# Tuning an antibody against fission yeast Pol4

The surface this antibody covers on Pol4, a family X DNA polymerase from Schizosaccharomyces pombe, is a helical patch flanked by loops. It is rich in arginine, with glutamates and small polar residues in between. All binding effects described here are estimated from computed structures, and none has been tested in the lab.

The target sequence: MKILASSTNYVLHNRLSNSQYEDARSKIVNFGGEFTNDAAKADYIFVNYSQINRVRRELRTIGTPLETCVSCKLIVKIDWLNEPKESLTPGNPYVIWH

The starting antibody variable domains: VH: QVQLQQWGAGLLKPSETLSLTCAVYGGSFSDYYWSWIRQPPGKGLEWIGEIDHSGYTNYNPSLKSRVTISVETSKNQFSLKLSSVTAADTAVYYCARLDYTWDYFDYWGRGTLVTVSS VL: DIEMTQSPDSLAVSLGERATINCRSSQSVLYSSDNKNYLAWYQQNPGQPPKLLIYWASTRESGVPDRFSGSGSGTDFTLTISSLQAEDVAVYYCQQYYSTPLTFGQGTKVEIK

Computed backbone of the complex, before any changes:
């Protein structure tokens, strides 16, 4: 079973070039995940930030503050997509929020 | 104690590129986000954008098409370029540090007046 | 963008009297998740950069005299200088950090009457 099977995934575009953004989307699909353009529907949110408060700020900016994402389980540093050796759990070193 | 020292040309003609540099002394460069903020004469402050030590940026959408912020981490420096300037870009330009966690500014440079001739 | 509007644009106050500066945001800067107001106040003395006075609407930065206080919630905020001193002659700015772009009020100039 693929590592992102049965998940809905959002990529926050901030601090990513267009090519980095598209690369992240491709990796999500290759790992079995479904992509969404609506952060409020995501199970996982991938970000190029290491501090949750910066992510919260940008989610407020796009009109989907974190409290509106009822399905969100984890916010994950985007570099996890480069080497997804461990399953996404709250203890994963790439997870910055759960 | 953190000090931000800034420099760059203060007089430009229309269509030129504004270029400013900020050097950071007395603190961690890699742990913080760094910003440029400007203040037109007699007006309020406008956030231009931010950068981290790895070179990742986030810009004010109002300026995004003309602005480039860059970093030279080995020198603890970051810079601002603003292309195609007009008289509307005349302002005092500040470099500033965002708080470690939150998005208010705890240390500021002294400012550089940039005047764009008509 | 969240627009920040200050009033008045300028204010003349006698030494030792109270100065009151208002700041209004075009939308709430109170974040329901942590129940905090994402609002800061800065002082800018003539010829100097801004200096942080208050964050979270009412928390004084270290070294700021207790005559400075902040209050308000949501969209309406107030900076009060309880007894104006000569060194308080400056322009004061509010700033929201609820969302990007980070935005500032247009400033309120405080002078001695």
């Amino acid at each position: 079973m693929k590592i992102l099977a049965s998940s809905t995934n959002y990529v926050l575009h901030n601090r990513l070039s267009n090519s980095q953004y598209e690369d992240a989307r491709s990796k999500i699909v290759n790992f079995g995940g479904e992509f969404t353009n609506d952060a409020a529907k995501a199970d996982y949110i991938f970000v190029n930030y290491s501090q949750i408060n910066r992510v919260r700020r940008e989610l407020r900016t796009i009109g989907t503050p974190l409290e509106t994402c009822v399905s969100c389980k984890l916010i994950v540093k985007i570099d996890w997509l480069n080497e997804p050796k461990e399953s996404l759990t709250p203890g994963n070193p790439y997870v910055i929020w759960h | 104690q953190v000090q931000l020292q800034q420099w760059g040309a203060g007089l430009l003609k229309p269509s030129e590129t504004l270029s400013l540099t900020c050097a950071v002394y007395g603190g961690s460069f890699s742990d913080y986000y760094w910003s440029w903020i400007r203040q037109p004469p007699g007006k309020g402050l406008e956030w231009i954008g931010e950068i981290d030590h790895s070179g990742y940026t986030n810009y004010n959408p109002s300026l995004k098409s003309r602005v480039t912020i860059s970093v030279e981490t080995s020198k603890n420096q970051f810079s601002l370029k603003l292309s195609s300037v007009t008289a509307a870009d005349t302002a005092v330009y500040y470099c500033a540090r965002l708080d470690y966690t939150w998005d208010y500014f705890d240390y500021w440079g002294r400012g550089t007046l940039v005047t764009v001739s008509s | 963008d969240i627009e920040m509007t200050q009033s008045p644009d300028s204010l003349a106050v006698s030494l030792g009297e109270r100065a009151t500066i208002n700041c209004r945001s075009s939308q709430s800067v109170l974040y329901s998740s942590d129940n905090k107001n994402y609002l800061a106040w800065y002082q800018q003395n003539p010829g100097q950069p801004p200096k942080l006075l208050i964050y979270w609407a009412s928390t004084r930065e270290s070294g700021v005299p207790d005559r400075f206080s902040g209050s308000g919630s949501g969209t309406d905020f107030t900076l009060t200088i309880s007894s104006l001193q000569a060194e308080d002659v400056a322009v004061y700015y509010c700033q929201q950090y609820y969302s990007t772009p980070l935005t500032f009020g247009q400033g309120t100039k405080v002078e001695i009457k």

H: and L: mark the antibody's heavy and light chains, and residues without a prefix belong to the target. Numbering runs sequentially along each chain.

In the starting model, H:D52 forms a salt bridge with R15, H:E50 with R57, and H:D103 with R54 and R57. The third heavy-chain loop, CDR-H3, also holds R54 through backbone hydrogen bonds, while the light chain covers the helical surface from R56 to E67.

1. What does H:D99→W/L:T100→K do? The backbone of H:D99, in CDR-H3, hydrogen-bonds to R54, while L:T100, in CDR-L3, rests against R57 and bonds to E58 and T61. Predicted affinity decreases sharply, so the starting design stays. The candidate has no reliably modelled binding position. The larger side chains may crowd a close fit, and the shift toward positive charge may suit the arginines poorly, but neither mutation can be blamed alone.

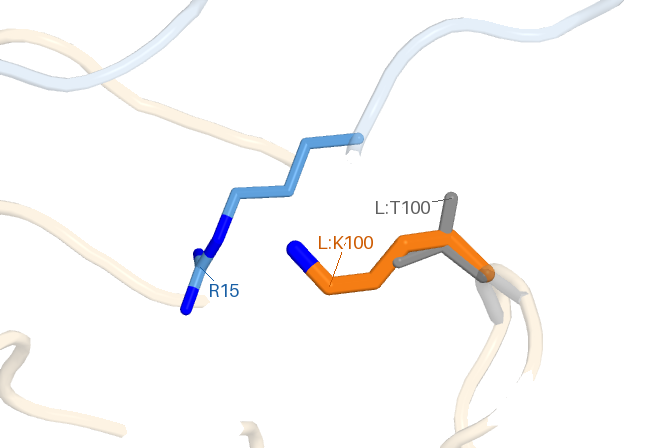
L:T100→K, with the old side chain in gray, the new one in orange and target residue R15 in blue. Throughout, dashed lines are the polar contacts of just the one model drawn; the text counts only contacts that most of the models share.

2. How about H:Y56→T/L:S99→T? H:Y56, in CDR-H2, lies against R15, and L:S99, in CDR-L3, against T61. The modelled interface improves, making this the best design so far. H:T56 keeps the R15 contact and adds a backbone hydrogen bond to it, while L:T99 reaches R60 as well as T61. H:E50 also no longer sits close to the like-charged E58. Removing the ring may let the loop settle nearer R15, though the extra methyl group on L:T99 could also contribute.

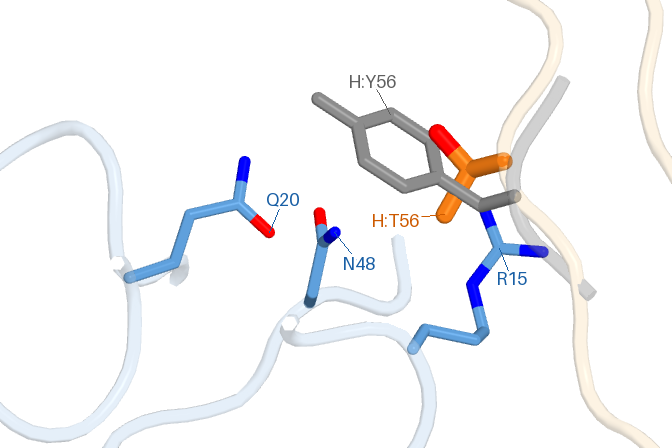
H:Y56→T with target residues R15, Q20 and N48.

3. What follows from H:T101→L/L:Y38→Q? Both old residues make only glancing contact, H:T101 in CDR-H3 with Q51, N53 and R54, and L:Y38 in CDR-L1 with R60. The pair is predicted to weaken binding greatly and is dropped. H:L101 meets N53 and makes backbone bonds to R54 and R57, while L:Q38 has no lasting partner. The antibody shifts, breaking the salt bridges from H:E50 to R57 and H:D52 to R15. Those losses probably outweigh the new contacts.

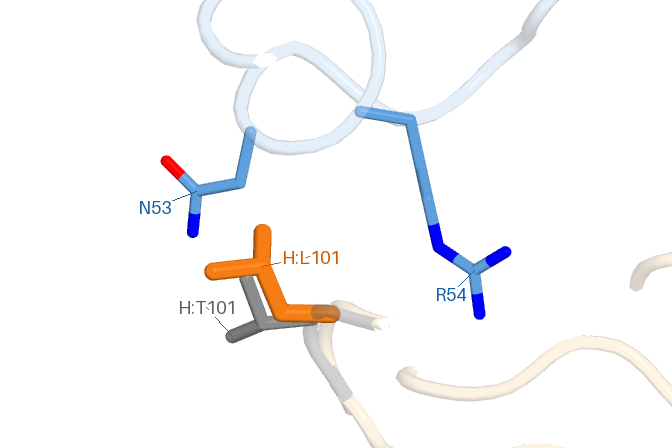
H:T101→L with target residues N53 and R54, the old binder overlaid on the new pose.

4. Does H:T56→S/H:N58→Q make a difference in CDR-H2? H:T56 contacts R15, and H:N58 at this stage hydrogen-bonds to N14. Predicted affinity increases, and both mutations carry forward. H:S56 keeps the R15 contacts and adds a hydrogen bond to N48. The longer H:Q58 bonds to Y49, R57 and E58, and H:E50 gains a salt bridge with R15. Either less bulk at H:56 or more reach at H:58 could explain the gain.

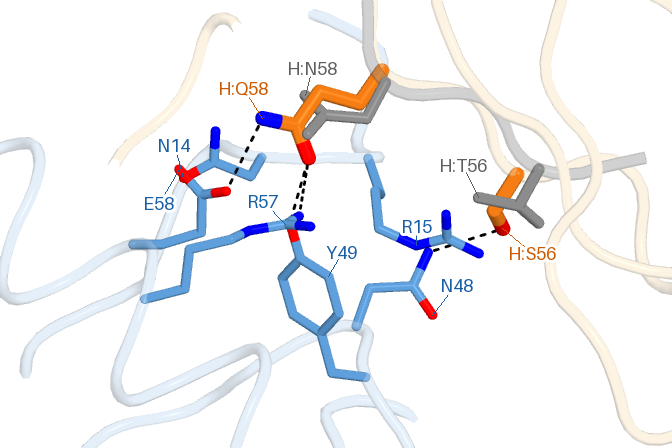
H:T56→S/H:N58→Q with target residues N14, R15, N48, Y49, R57 and E58.

5. What is the effect of H:D31→N/L:S33→A? H:D31, in CDR-H1, has no consistent contact with the target, whereas L:S33, in CDR-L1, hydrogen-bonds to E67. Predicted affinity is essentially unchanged, and neither mutation is kept. H:N31 remains unengaged, L:A33 still touches E67, and the bridge from H:E50 to R15 disappears. The serine's bond seems dispensable, perhaps because water can replace it.

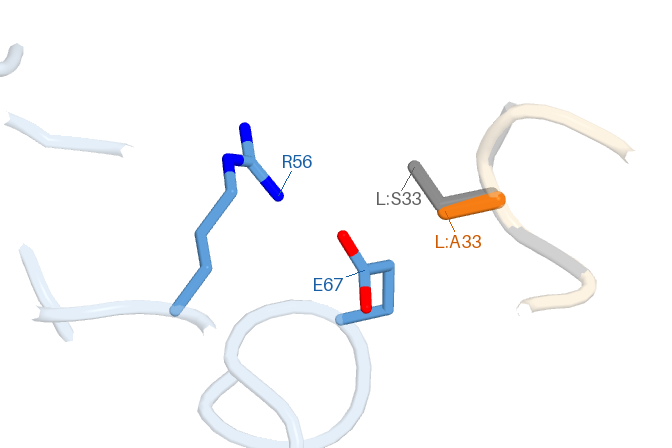
L:S33→A with target residues R56 and E67.

6. And H:D31→N alone? This removes a negative charge that has no regular partner on the target. The modelled interface holds level, so the best design so far stands. Asparagine finds no partner either. Elsewhere L:Y31 gains contact with R56, while L:T100 eases off E58 and H:E50 loses R15. The charge at H:31 appears to matter little.

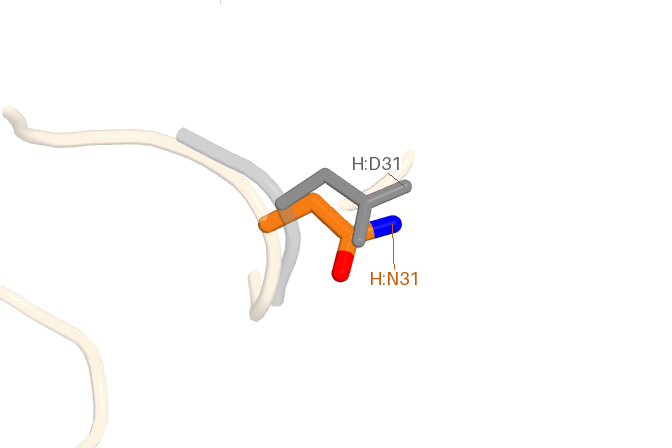
H:D31→N, with no target residue near enough to be drawn.

7. How does H:D31→N/L:S32→T/L:T99→I fare? H:D31 and the CDR-L1 residue L:S32 now lack stable contacts, while L:T99 lies against R60 and T61. Predicted binding hardly moves, and the candidate is set aside. The first two positions stay unengaged, and isoleucine covers the same residues as threonine, although neighboring L:T100 loses a hydrogen bond to T61 and its packing against E58. This suggests that L:99 can do its job without a hydroxyl group.

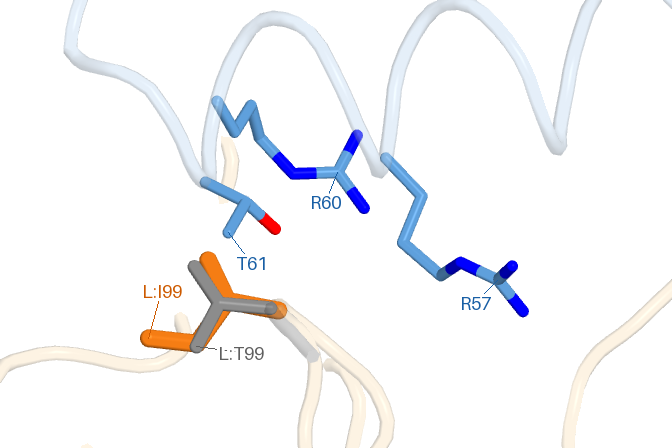
L:T99→I with target residues R57, R60 and T61.

8. What happens when H:Q58→N restores the original residue? The glutamine bonds to Y49, R57 and E58. Predicted affinity stays about the same, and H:Q58 is retained. The shorter amide bonds to N14 and E58 instead, apparently a fair exchange. Because this undoes half of candidate 4 at little cost, it points to H:T56→S as the likelier source of that gain.

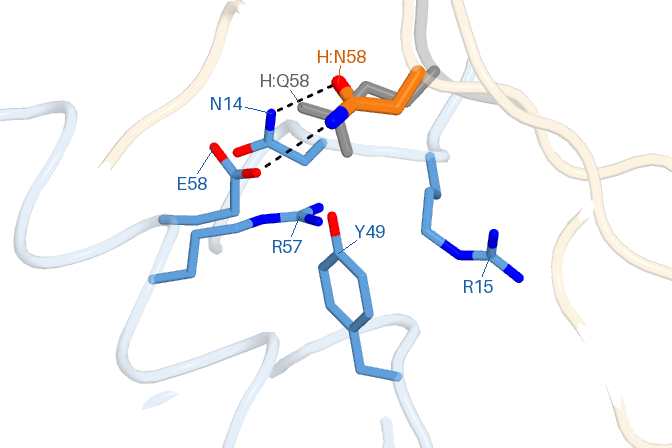
H:Q58→N with target residues N14, R15, Y49, R57 and E58.

9. Where does H:S54→T/H:S56→A lead? In CDR-H2, H:S54 makes no sustained target contact, while H:S56 rests on R15 and hydrogen-bonds to it and to N48. The pair is predicted to strengthen binding slightly and becomes the best design so far. H:A56 still touches R15 but gives up the hydrogen bonds, and H:T54 stays clear of the target. Elsewhere H:T101 settles against N53, and H:E50 loses its bridge to R15. These contacts do not readily explain the gain.

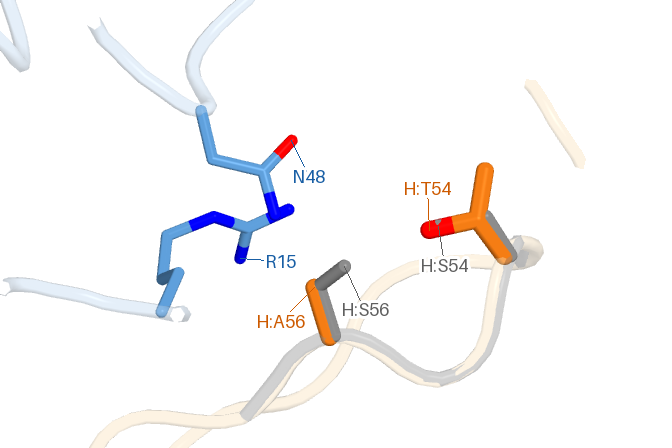
H:S54→T/H:S56→A with target residues R15 and N48.

10. What does a negative charge do at H:Q58→D? The neutral amide bonds to Y49, R57 and E58. There is no clear change in predicted affinity, so glutamine stays. The aspartate forms salt bridges with R15 and R57 and hydrogen bonds with N14 and Y49, but it also lies near E58. Repulsion there, plus the cost of stripping water from a charge, may cancel the attraction.

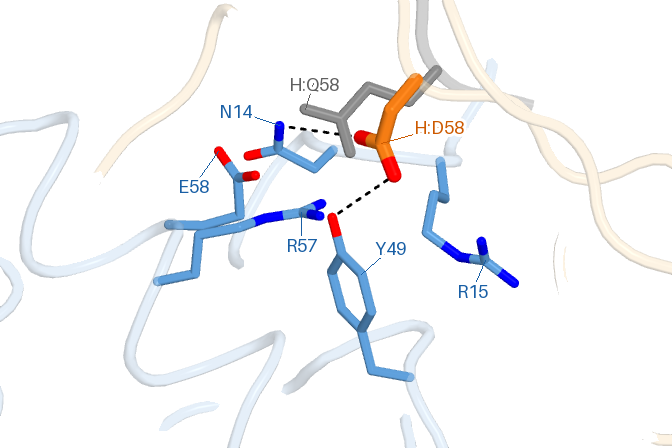
H:Q58→D with target residues N14, R15, Y49, R57 and E58.

11. What comes of combining H:D31→N/H:Q58→N? H:D31 is still unengaged, and H:Q58 still links Y49, R57 and E58. The modelled interface is about as good as before, and the pair is not adopted. H:N31 finds no partner, H:N58 bonds to N14 and E58, and H:T101 trades packing against N53 for a backbone bond to it. Mutations that are neutral separately appear neutral together too.

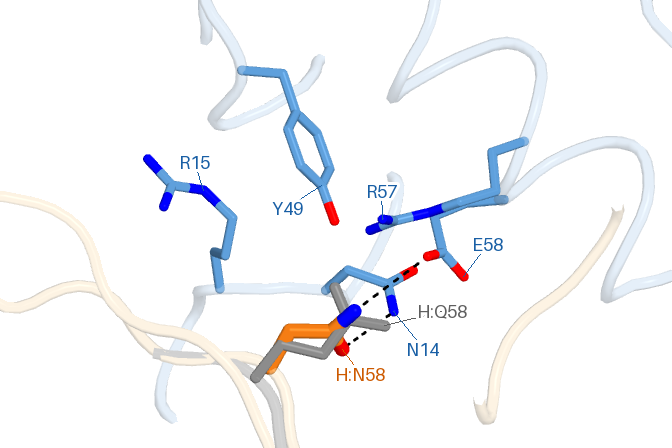
H:Q58→N among target residues N14, R15, Y49, R57 and E58.

12. How does the complex respond to H:T101→W/L:Y38→D? H:T101 leans on N53, and L:Y38 only grazes R60. The modelled interface deteriorates severely, and the candidate is discarded. No dependable bound arrangement emerges, so new contacts cannot be read. As in candidate 3, H:101 grows while L:38 loses its ring. One or both of the original residues may help shape the binding loops, but their effects cannot be separated.

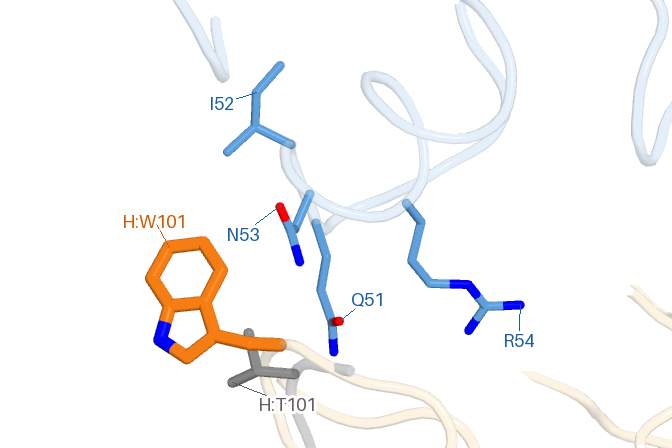
H:T101→W with target residues Q51, I52, N53 and R54.

13. What about H:D31→N/H:T54→A/H:Q58→N? Of the old residues, only H:Q58 consistently engages the target, at Y49, R57 and E58. Predicted affinity decreases, leaving the best design so far in place. H:N58 again bonds to N14 and E58, the other two stay unengaged, and H:Y33 loses contact with R15. The only difference from candidate 11 is H:T54→A, which implicates that mutation in this setting. Its effect is probably indirect, perhaps through the shape of CDR-H2.

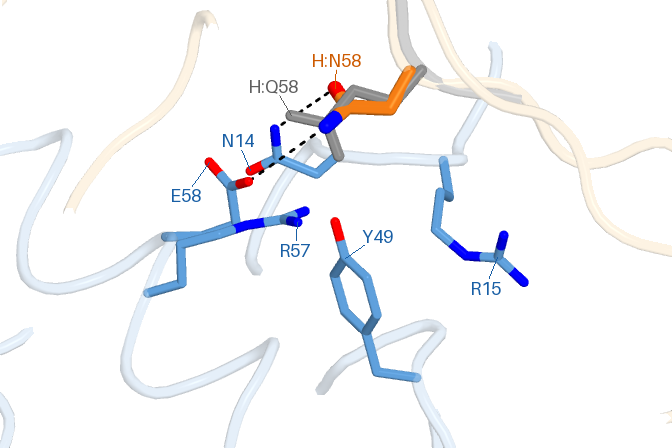
H:Q58→N beside target residues N14, R15, Y49, R57 and E58.

14. What does H:D31→N/H:T54→S/H:A56→G bring? H:A56 rests against R15, and the other two have no settled contact. Predicted binding is much the same, and the mutations are not kept. H:N31 brushes Q51, H:S54 and H:G56 just skim R15, H:Q58 loses its bond to R57, and H:T101 eases off N53. H:56 seems to need little side chain, and the tolerance of serine fits a role for a hydroxyl at H:54.

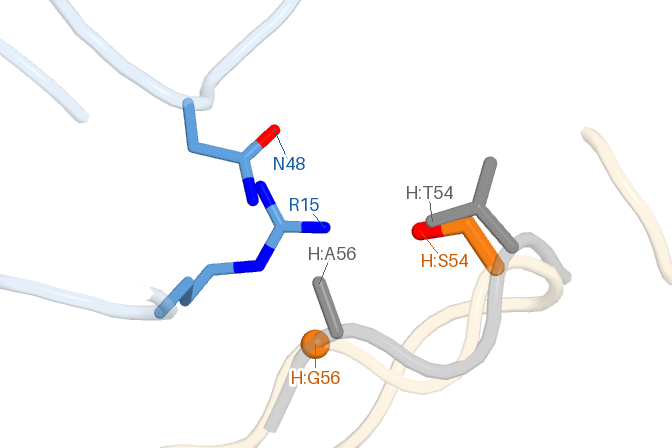
H:T54→S/H:A56→G with target residues R15 and N48.

The best design overall is candidate 9, which differs from the start by H:S54→T/H:Y56→A/H:N58→Q/L:S99→T. Its predicted affinity is far higher than the starting antibody's, and its interface is modelled with confidence.

Its sequence: VH: QVQLQQWGAGLLKPSETLSLTCAVYGGSFSDYYWSWIRQPPGKGLEWIGEIDHTGATQYNPSLKSRVTISVETSKNQFSLKLSSVTAADTAVYYCARLDYTWDYFDYWGRGTLVTVSS VL: DIEMTQSPDSLAVSLGERATINCRSSQSVLYSSDNKNYLAWYQQNPGQPPKLLIYWASTRESGVPDRFSGSGSGTDFTLTISSLQAEDVAVYYCQQYYTTPLTFGQGTKVEIK

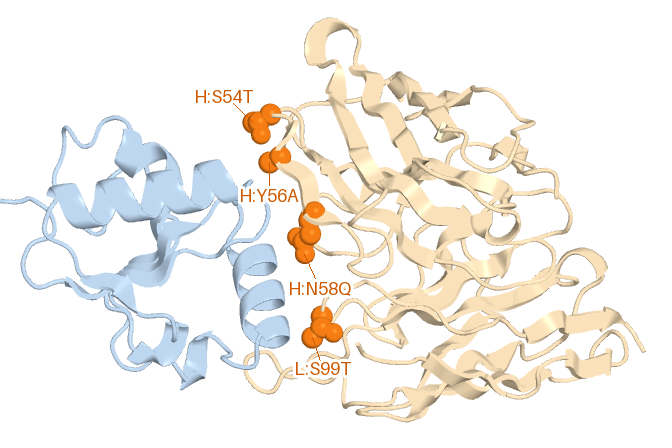
The whole final complex, with the target in pale blue, the antibody in pale orange and the side chains that differ from the start as orange spheres.

For this target, the predictions favor acidic side chains facing the arginines: H:D52 at R15, H:E50 at R57, and H:D103 at R54 and R57. Aromatic residues surround them, with H:Y33 against R15, Y49 and R54, H:W102 against N53, and L:Y31 and L:Y98 against R60. The CDR-H3 backbone holds R54, L:Y31 bonds to R56 and E67, and the small, polar L:T100 bonds to E58 and T61. Most of these positions are never mutated here, so their importance is inferred from their contacts.

Around that core, the models prefer a small residue at H:56 and threonine or serine at H:54. They accept glutamine, asparagine or aspartate at H:58, and threonine or isoleucine at L:99. They disfavor tryptophan at H:99 paired with lysine at L:100, a bulky H:101 paired with loss of L:Y38, and, in the setting tried, alanine at H:54. Extra salt bridges need not raise predicted affinity on this surface, and a residue with little target contact is not necessarily free to change.